# Fitting a nanobody to a putative endonuclease

How does a binder grip a surface where greasy side chains, charged groups and strand backbone lie close together? Covering a nonpolar patch can pay, but covering a polar group costs it its water. This site on a putative endonuclease from Flavobacteriaceae poses that problem.

Target sequence: MFFVYILFSKKLNRYYIGFTSNLSQRLDFHHNDTQSRKFTYKAEDWILHFTLECKSKEQAMAIEKHIKAMKSKTYIQNLVKYPEIKHKLLSKYNV

Starting nanobody: EVQLVESGGGLVQAGGSLRLSCVASGITLSTHALAWYRQPPGNERDWVATIYRSYIDYADSVKGRFTVSRDNAKNTLYLQMNSLEPEDTATYYCWDTLSSIWGQGTLVTVSS

This is the structural model for those sequences.
């Protein structure tokens, strides 16, 4: 079981996109006050904005890459607002 | 079909307490990442808290006053709100991040 997930920091006004096989563990990593956090170290206010359950690691990687390539905060906001986008992504990247 | 139904809102004086409930059907809450959001009158929807398995996090503005919890047997998400302030006045929504389903909301009004 793999997930694409997106975090948002209001303080930084920024999104972080990742994928994982263990969402609970990955969320604990991003919110622990540890020196080992690599991408989310700059803020303490990261919240879970979006999740998408994927059937494979390959599907999760493809969707993560797609979302990063859009380089669009509006697109990321729409992922939550319009659930049909999730279904289109799962269908498009059905690998 | 997934449904989320919030309840427990109402009018309360500053310093008071309320407990909100969000009953889910069509999903097993214990395996989903769930959140509380609130929308103050005339404002955007703000994040309040998230729970996923053992992971729990709160907005800074509610830390120490609000507690999120879950009853898996009742498939229900709770938000215990203590030491309420007028700034907590809002419509409160539960949200399932995995299915992207919102509840209908429950209005909390805190009077001074």
């Amino acid at each position: 079981m793999f997930f694409v997930y997106i975090l948002f920091s209001k303080k930084l006004n920024r999104y972080y996109i990742g994928f994982t096989s263990n969402l609970s563990q990955r969320l604990d990593f991003h919110h622990n006050d540890t020196q080992s956090r690599k991408f989310t170290y700059k803020a303490e206010d990261w919240i879970l904005h979006f999740t998408l359950e994927c059937k494979s690691k390959e599907q999760a990687m493809a969707i993560e890459k797609h979302i990063k390539a859009m380089k669009s905060k509006t697109y990321i906001q729409n992922l939550v607002k319009y659930p049909e986008i999730k279904h289109k992504l799962l269908s498009k990247y059905n690998v | 079909e997934v449904q989320l139904v919030e309840s427990g809102g109402g009018l309360v004086q500053a310093g008071g307490s309320l407990r909100l409930s969000c009953v889910a059907s069509g999903i097993t809450l214990s395996t989903h990442a769930l959140a509380w959001y609130r929308q103050p009158p005339g404002n955007e929807r703000d994040w309040v808290a998230t729970i996923y398995r053992s992971y729990i996090d709160y907005a800074d503005s509610v830390k120490g006053r609000f507690t999120v919890s879950r009853d898996n047997a009742k498939n229900t998400l709770y938000l215990q709100m203590n030491s309420l302030e007028p700034e907590d006045t809002a419509t409160y929504y539960c949200w399932d991040t995995l299915s992207s389903i919102w509840g209908q909301g429950t209005l909390v009004t805190v009077s001074s």

Every structure and change in binding described here is computed, not measured. Numbering runs sequentially along each chain, without an antibody scheme. Each variant is made from, and compared with, the best design so far, called the incumbent. Edits always belong to the binder.

## The binder's CDR2 and CDR3 loops

Problem: Y55A removes a CDR2 ring whose contacts are unknown, since the starting design cannot be placed reliably. Does the variant lose predicted affinity?

Solution: Yes, predicted affinity is lost. Its placement is also uncertain, so contacts cannot explain why.

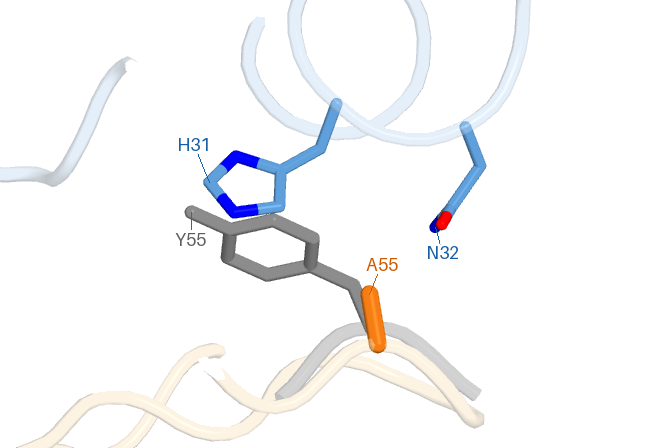
Y55A near target H31 and N32, with the old binder laid onto the new pose, the old side chain gray, the new one orange and target residues blue. Each close-up shows one of several predicted models, with close polar atoms joined by dashes; some don't hold up in repeat predictions, and the text doesn't count them.

Problem: Y55F removes a hydroxyl, and S100L puts leucine in CDR3. Neither old residue has known contacts. What does this do to the strength of the complex?

Solution: It strengthens the modelled complex, and both edits carry forward. F55 lies against target L27, D28 and H31, while L100 meets target F50, V80, P83 and K86. Leucine plausibly suits that largely nonpolar patch, though neither edit can take sole credit.

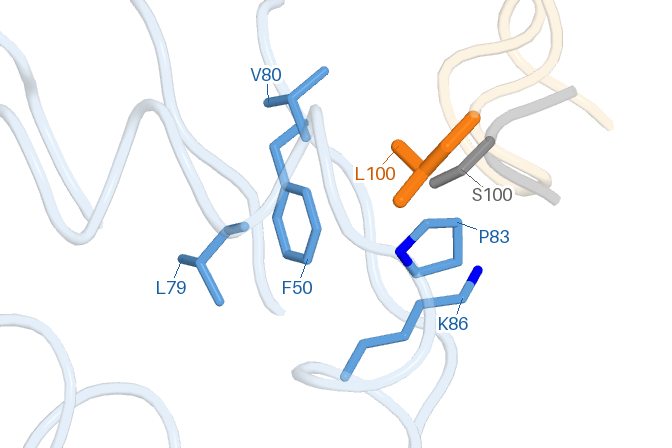
S100L with target F50, V80, P83 and K86.

Problem: R53 rests on target S24, D57 hydrogen-bonds to target H31, and S99 grazes target K86. Would you expect R53Q, D57Y and S99Y to loosen the hold?

Solution: Yes, the predicted hold loosens, and the pose becomes uncertain. Losing two charges or adding two rings could be responsible.

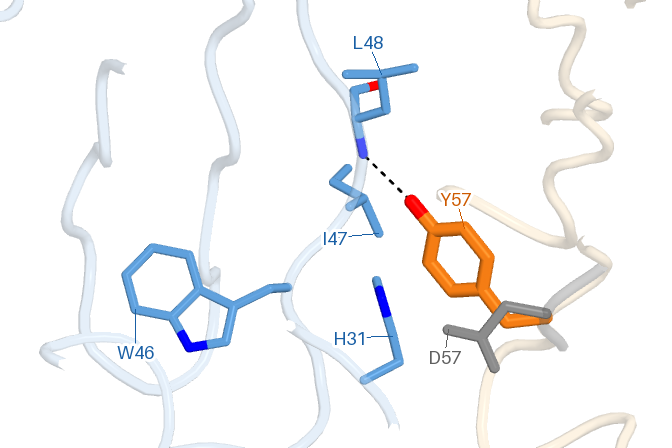
D57Y with target H31, W46, I47 and L48.

Problem: Y52R replaces a ring lying on target L23, S24 and L27, and D57A removes the hydrogen-bond partner of target H31. Does this variant lose affinity?

Solution: Yes, predicted affinity falls sharply, with no dependable pose. A charge beside leucines and a missing hydrogen bond are both plausible costs.

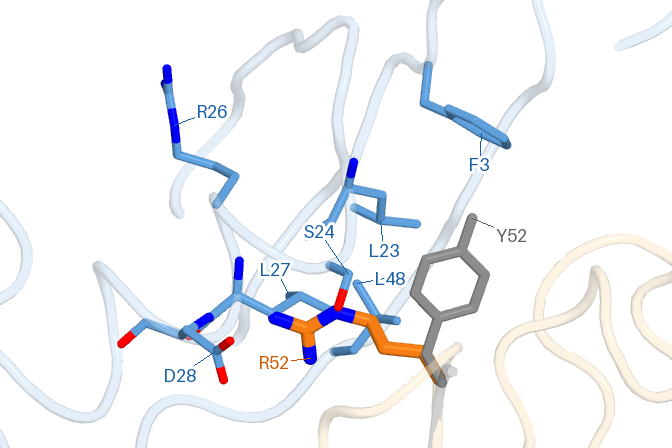
Y52R overlaid on the incumbent's pose, near target L23, S24 and L27.

## The target's strand and the patch around V80

Problem: T97 touches target L48 and hydrogen-bonds to target T51 through both backbone and side chain. What does T97Y do to the strength of the complex?

Solution: Nothing notable is predicted, so the incumbent stays. Y97 contacts target L48 and H49 and hydrogen-bonds to the L48 backbone. These gains may be offset by losses: the T51 bonds, binder D46's salt bridge to target K10, and the packing of binder L98 and L100 against target T51 and V80, respectively.

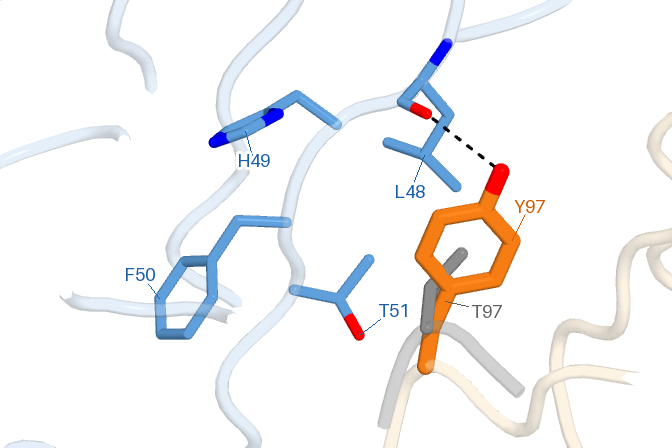
T97Y with target L48, H49, F50 and T51.

Problem: L100 sits among target F50, V80, P83 and K86. Would you expect L100W to loosen the hold?

Solution: Yes, the computed hold loosens greatly, and no clear arrangement emerges. Tryptophan is hydrophobic too, so its bulk or flat shape is the likely trouble.

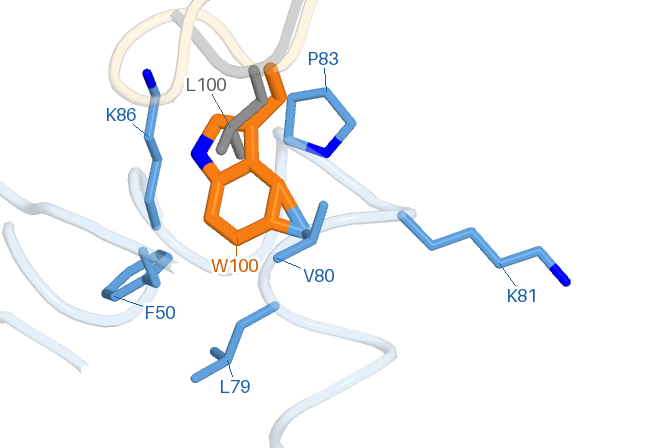
L100W with target F50, V80, P83 and K86.

Problem: Y52G strips the ring from target L23, S24 and L27. L98V shortens a residue touching target T51 and L52, and L100F enlarges the one beside target V80. Is affinity lost?

Solution: Yes, much predicted affinity is lost, along with any reliable pose. Three packing residues change at once, so the blame cannot be divided.

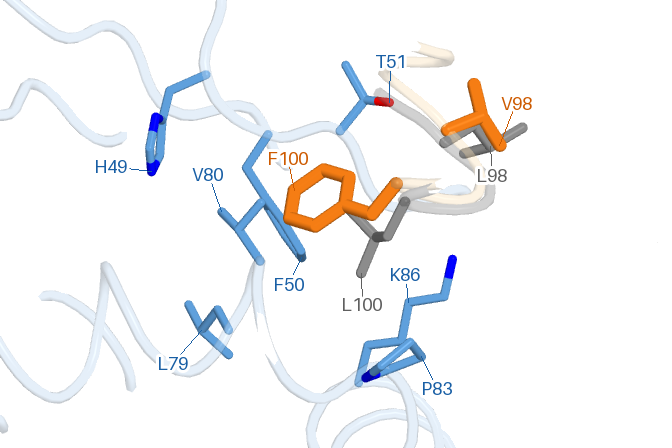
L100F and L98V overlaid on the incumbent's pose, near target F50, T51, V80 and K86.

Problem: D57L and T97N alter the hydrogen-bond partners of target H31 and T51, while L98R replaces the leucine against target T51 and L52. What happens to the strength of the complex?

Solution: The modelled complex weakens greatly, and its geometry is unresolved. Leucine cannot reproduce aspartate's hydrogen bond, which may be one cost among several.

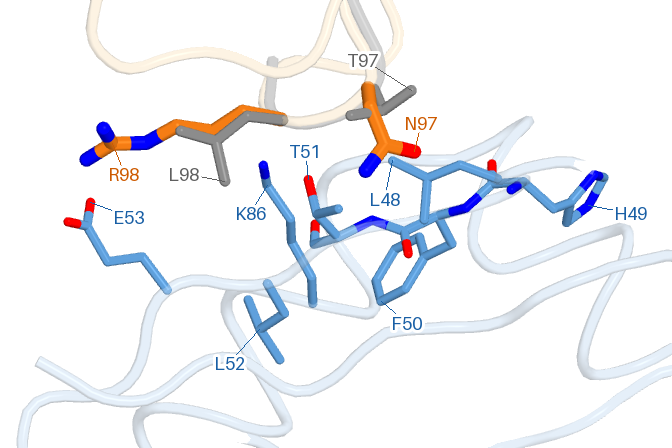
T97N and L98R overlaid on the incumbent's pose, near target L48, T51, L52 and K86.

## Around the target helix from S24 to H31

Problem: R53 leans on target S24. Would you expect R53F to loosen the hold?

Solution: Yes, it loosens in the prediction, leaving the placement in doubt. Arginine's charge or flexibility may suit this polar neighbour better than a rigid ring does.

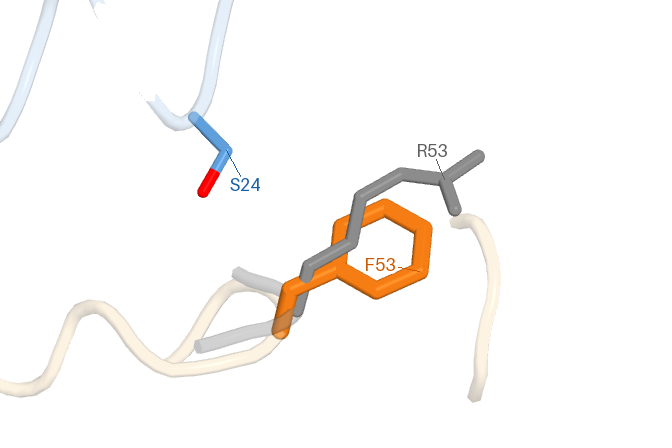
R53F beside target S24.

Problem: S54 brushes target S24, while D57 and T97 hydrogen-bond to target H31 and T51. Does the S54T, D57E, T97V variant lose affinity?

Solution: Yes, computed affinity drops, and contacts cannot be assigned. Valine lacks threonine's hydroxyl and glutamate reaches farther than aspartate, so even these similar side chains may disturb hydrogen bonds.

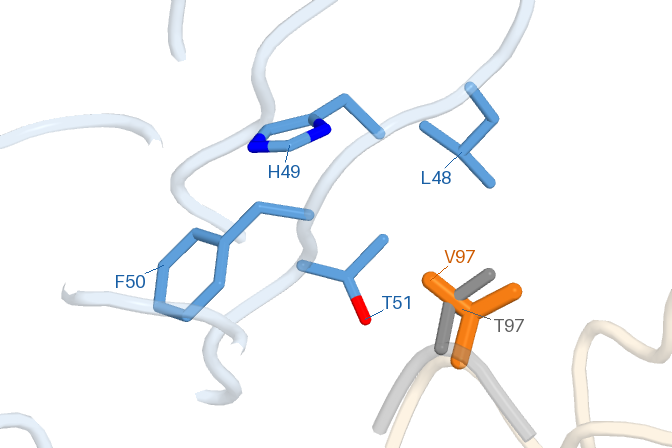
T97V with target L48, H49, F50 and T51.

Problem: A33 in CDR1 and S54 lightly touch target L48 and S24, respectively, and F55 covers target L27, D28 and H31. What do A33N, S54R and F55D do to the complex?

Solution: They weaken it severely in the prediction, with no trustworthy pose. One suspect is D55, which gives up ring packing and could repel target D28.

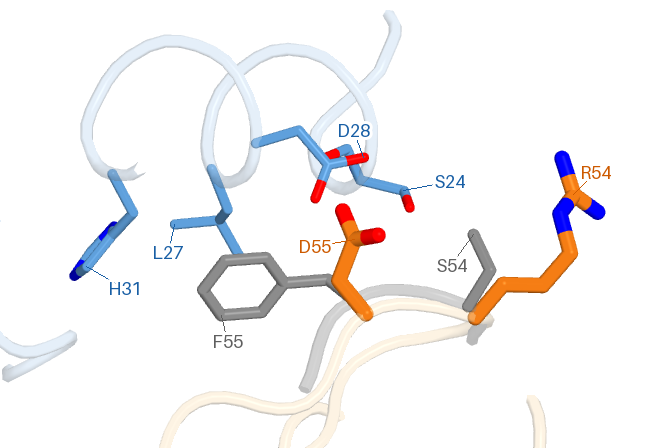
F55D and S54R overlaid on the incumbent's pose, near target S24, L27, D28 and H31.

Problem: R53S shortens the neighbour of target S24, T97A removes a hydroxyl bonded to target T51, and L100E replaces the leucine on target V80 and P83. Would you expect a looser hold?

Solution: Yes, the predicted hold is far looser and the pose unclear. A carboxylate on a mostly nonpolar patch is probably costly, though the other edits may contribute.

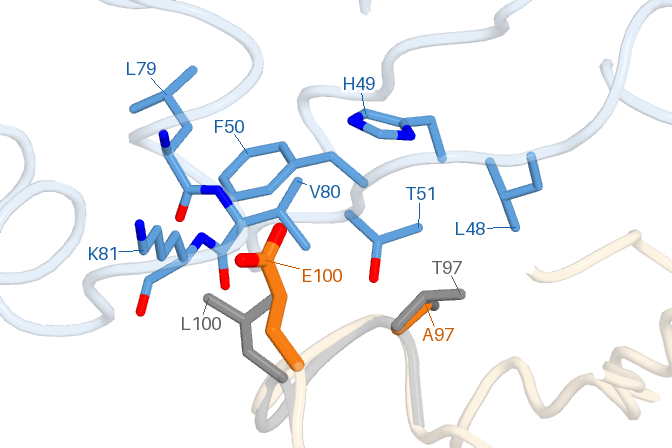
L100E and T97A overlaid on the incumbent's pose, near target L48, F50, T51 and V80.

Problem: R53I puts a branched hydrocarbon where arginine meets target S24. Does this variant lose affinity?

Solution: Yes, the predicted loss is large, and the binder has no settled position. Together with R53F, this suggests that nonpolar side chains fit poorly here, although the S24 contact hardly explains so large an effect.

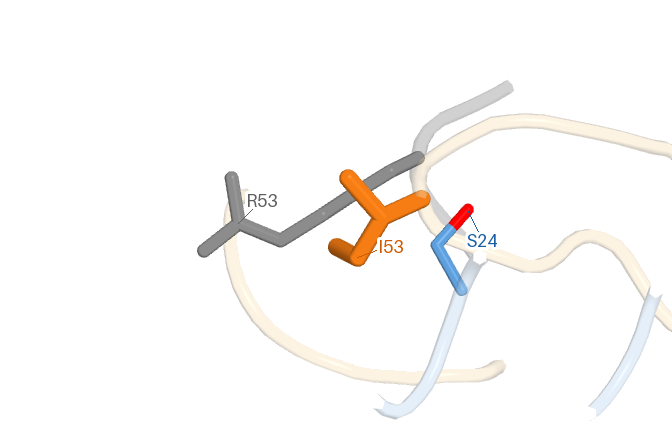
R53I overlaid on the incumbent's pose, beside target S24.

Problem: F55Y restores a hydroxyl near target L27, D28 and H31. D57N neutralizes the partner of H31, and T97Y replaces the threonine on target L48 and T51. What does this do to the strength of the complex?

Solution: It strengthens the computed complex, and all three edits join the incumbent. Y55 meets target S24, L27 and D28, N57 keeps the H31 hydrogen bond, and Y97 again contacts target L48 and H49, bonding to the L48 backbone. Binder D46, Y52 and L98 lose contact with target K10, L27 and T51, respectively. Since T97Y alone changes little, the gain probably involves the CDR2 edits, perhaps in combination with it.

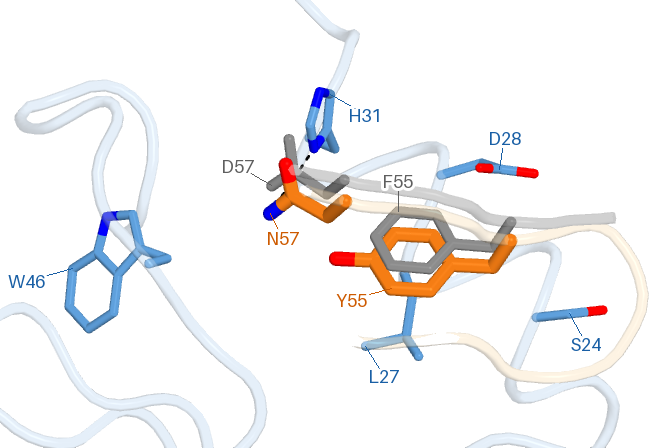
F55Y and D57N with target S24, L27, D28 and H31.

## Target K86 and the CDR2 face

Problem: L98 now hydrogen-bonds through its backbone to target K86. Would you expect L98N to loosen the hold?

Solution: No, it tightens the predicted hold and is carried forward. N98 keeps the backbone bond, and binder L100 gains packing against K86. With leucine no longer resting on target T51, a polar side chain may be more comfortable here.

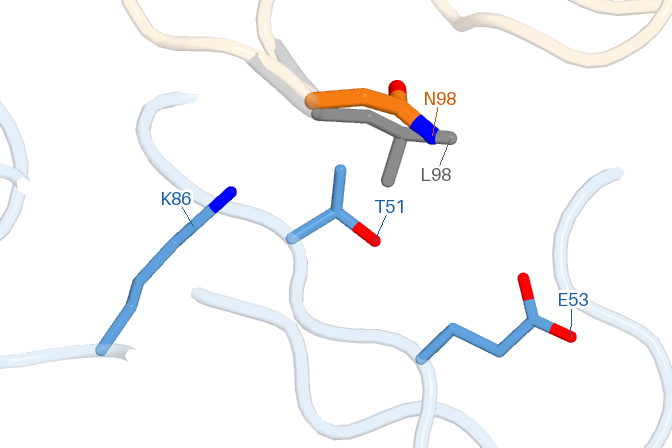
L98N with target T51, E53 and K86.

Problem: S54 skims target S24 and D28, Y55 lies across target S24, L27, D28 and H31, and S99 has no consistent partner. Does the S54K, Y55R, S99Y variant lose affinity?

Solution: Yes, modelled affinity falls steeply, and no pose is convincing. As with F55D, losing the ring may matter, but neither variant isolates that change.

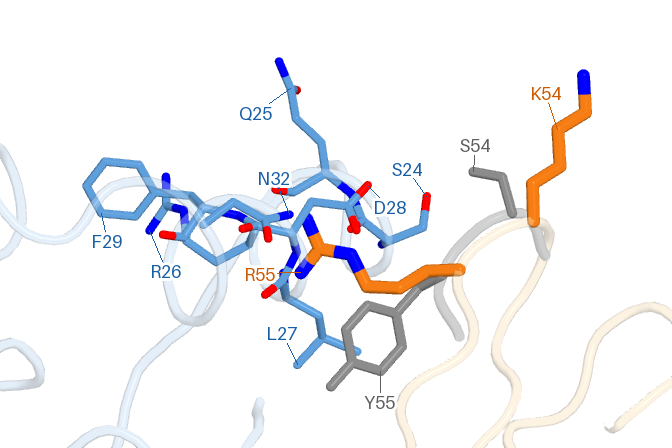
Y55R and S54K overlaid on the incumbent's pose, near target S24, L27 and D28.

Problem: Y52 contacts target L23 and S24, and W95 rests against target V80. What do Y52I and W95Y do to the strength of the complex?

Solution: Nothing notable in the prediction, and the incumbent remains. I52 keeps both contacts, while Y95 only grazes V80. Position 52 may need nonpolar bulk more than an aromatic ring.

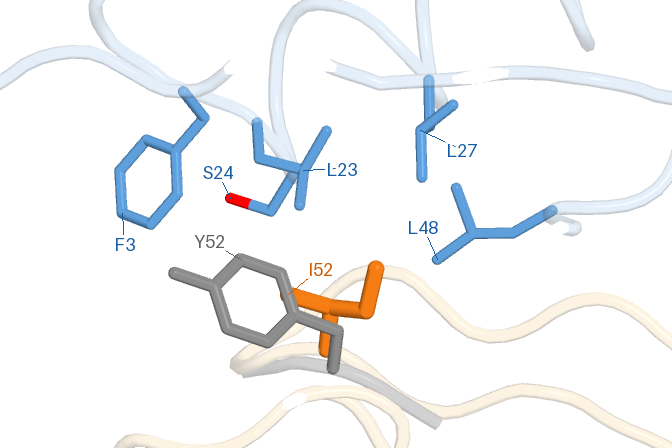
Y52I with target L23, S24 and L27.

Problem: N57 hydrogen-bonds to target H31, and L100 nestles against target V80, P83 and K86. Would you expect N57Y and L100S to loosen the hold?

Solution: Yes, the predicted hold loosens greatly. Y57 touches target H31 and I47 but lacks the hydrogen bond. S100 keeps P83 and hydrogen-bonds to K86 but leaves V80. The new contacts apparently fail to repay those lost.

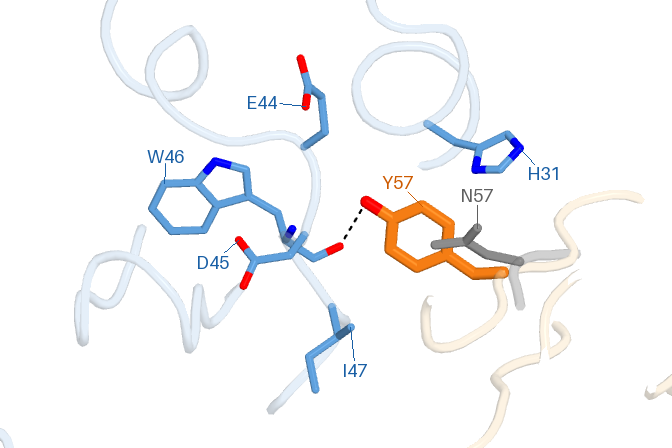
N57Y with target H31, W46 and I47.

## The whole interface

The best design is the L98N variant, which carries D57N, T97Y, L98N and S100L, with position 55 back at tyrosine. Its predicted binding is far better than the start's, and its interface is modelled with moderate confidence.

Final sequence: EVQLVESGGGLVQAGGSLRLSCVASGITLSTHALAWYRQPPGNERDWVATIYRSYINYADSVKGRFTVSRDNAKNTLYLQMNSLEPEDTATYYCWDYNSLIWGQGTLVTVSS

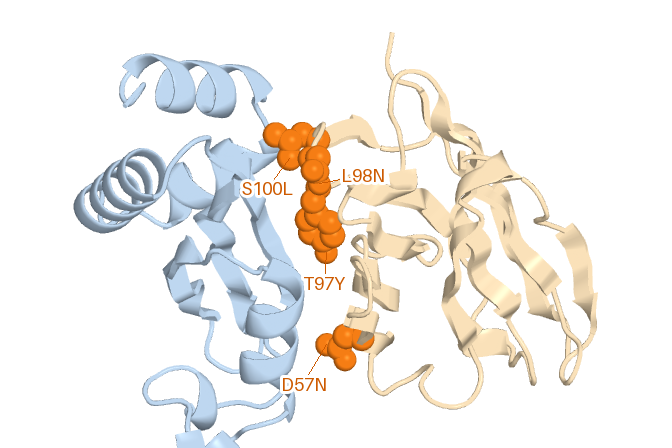
The final complex, with the target pale blue, the binder pale orange and side chains that differ from the start as orange spheres.

In CDR2, the predictions favor an aromatic ring at 55 against target L27 and D28, a compact hydrogen-bonding residue at 57 for target H31, and tyrosine or isoleucine at 52 over target L23 and S24. Arginine is best retained at 53.

In CDR3, they favor leucine at 100 against target V80, P83 and K86. Position 97 can engage the target strand with threonine or tyrosine, and alongside tyrosine, asparagine is preferred to leucine at 98. Binder W95 and framework W47 add packing on target V80 and I47.

The predictions argue most directly against tryptophan at 100, phenylalanine or isoleucine at 53, and alanine at 55. Charges at 52, 55 or 100 and tyrosine at 57 also look unfavorable, though that evidence comes only from combined edits.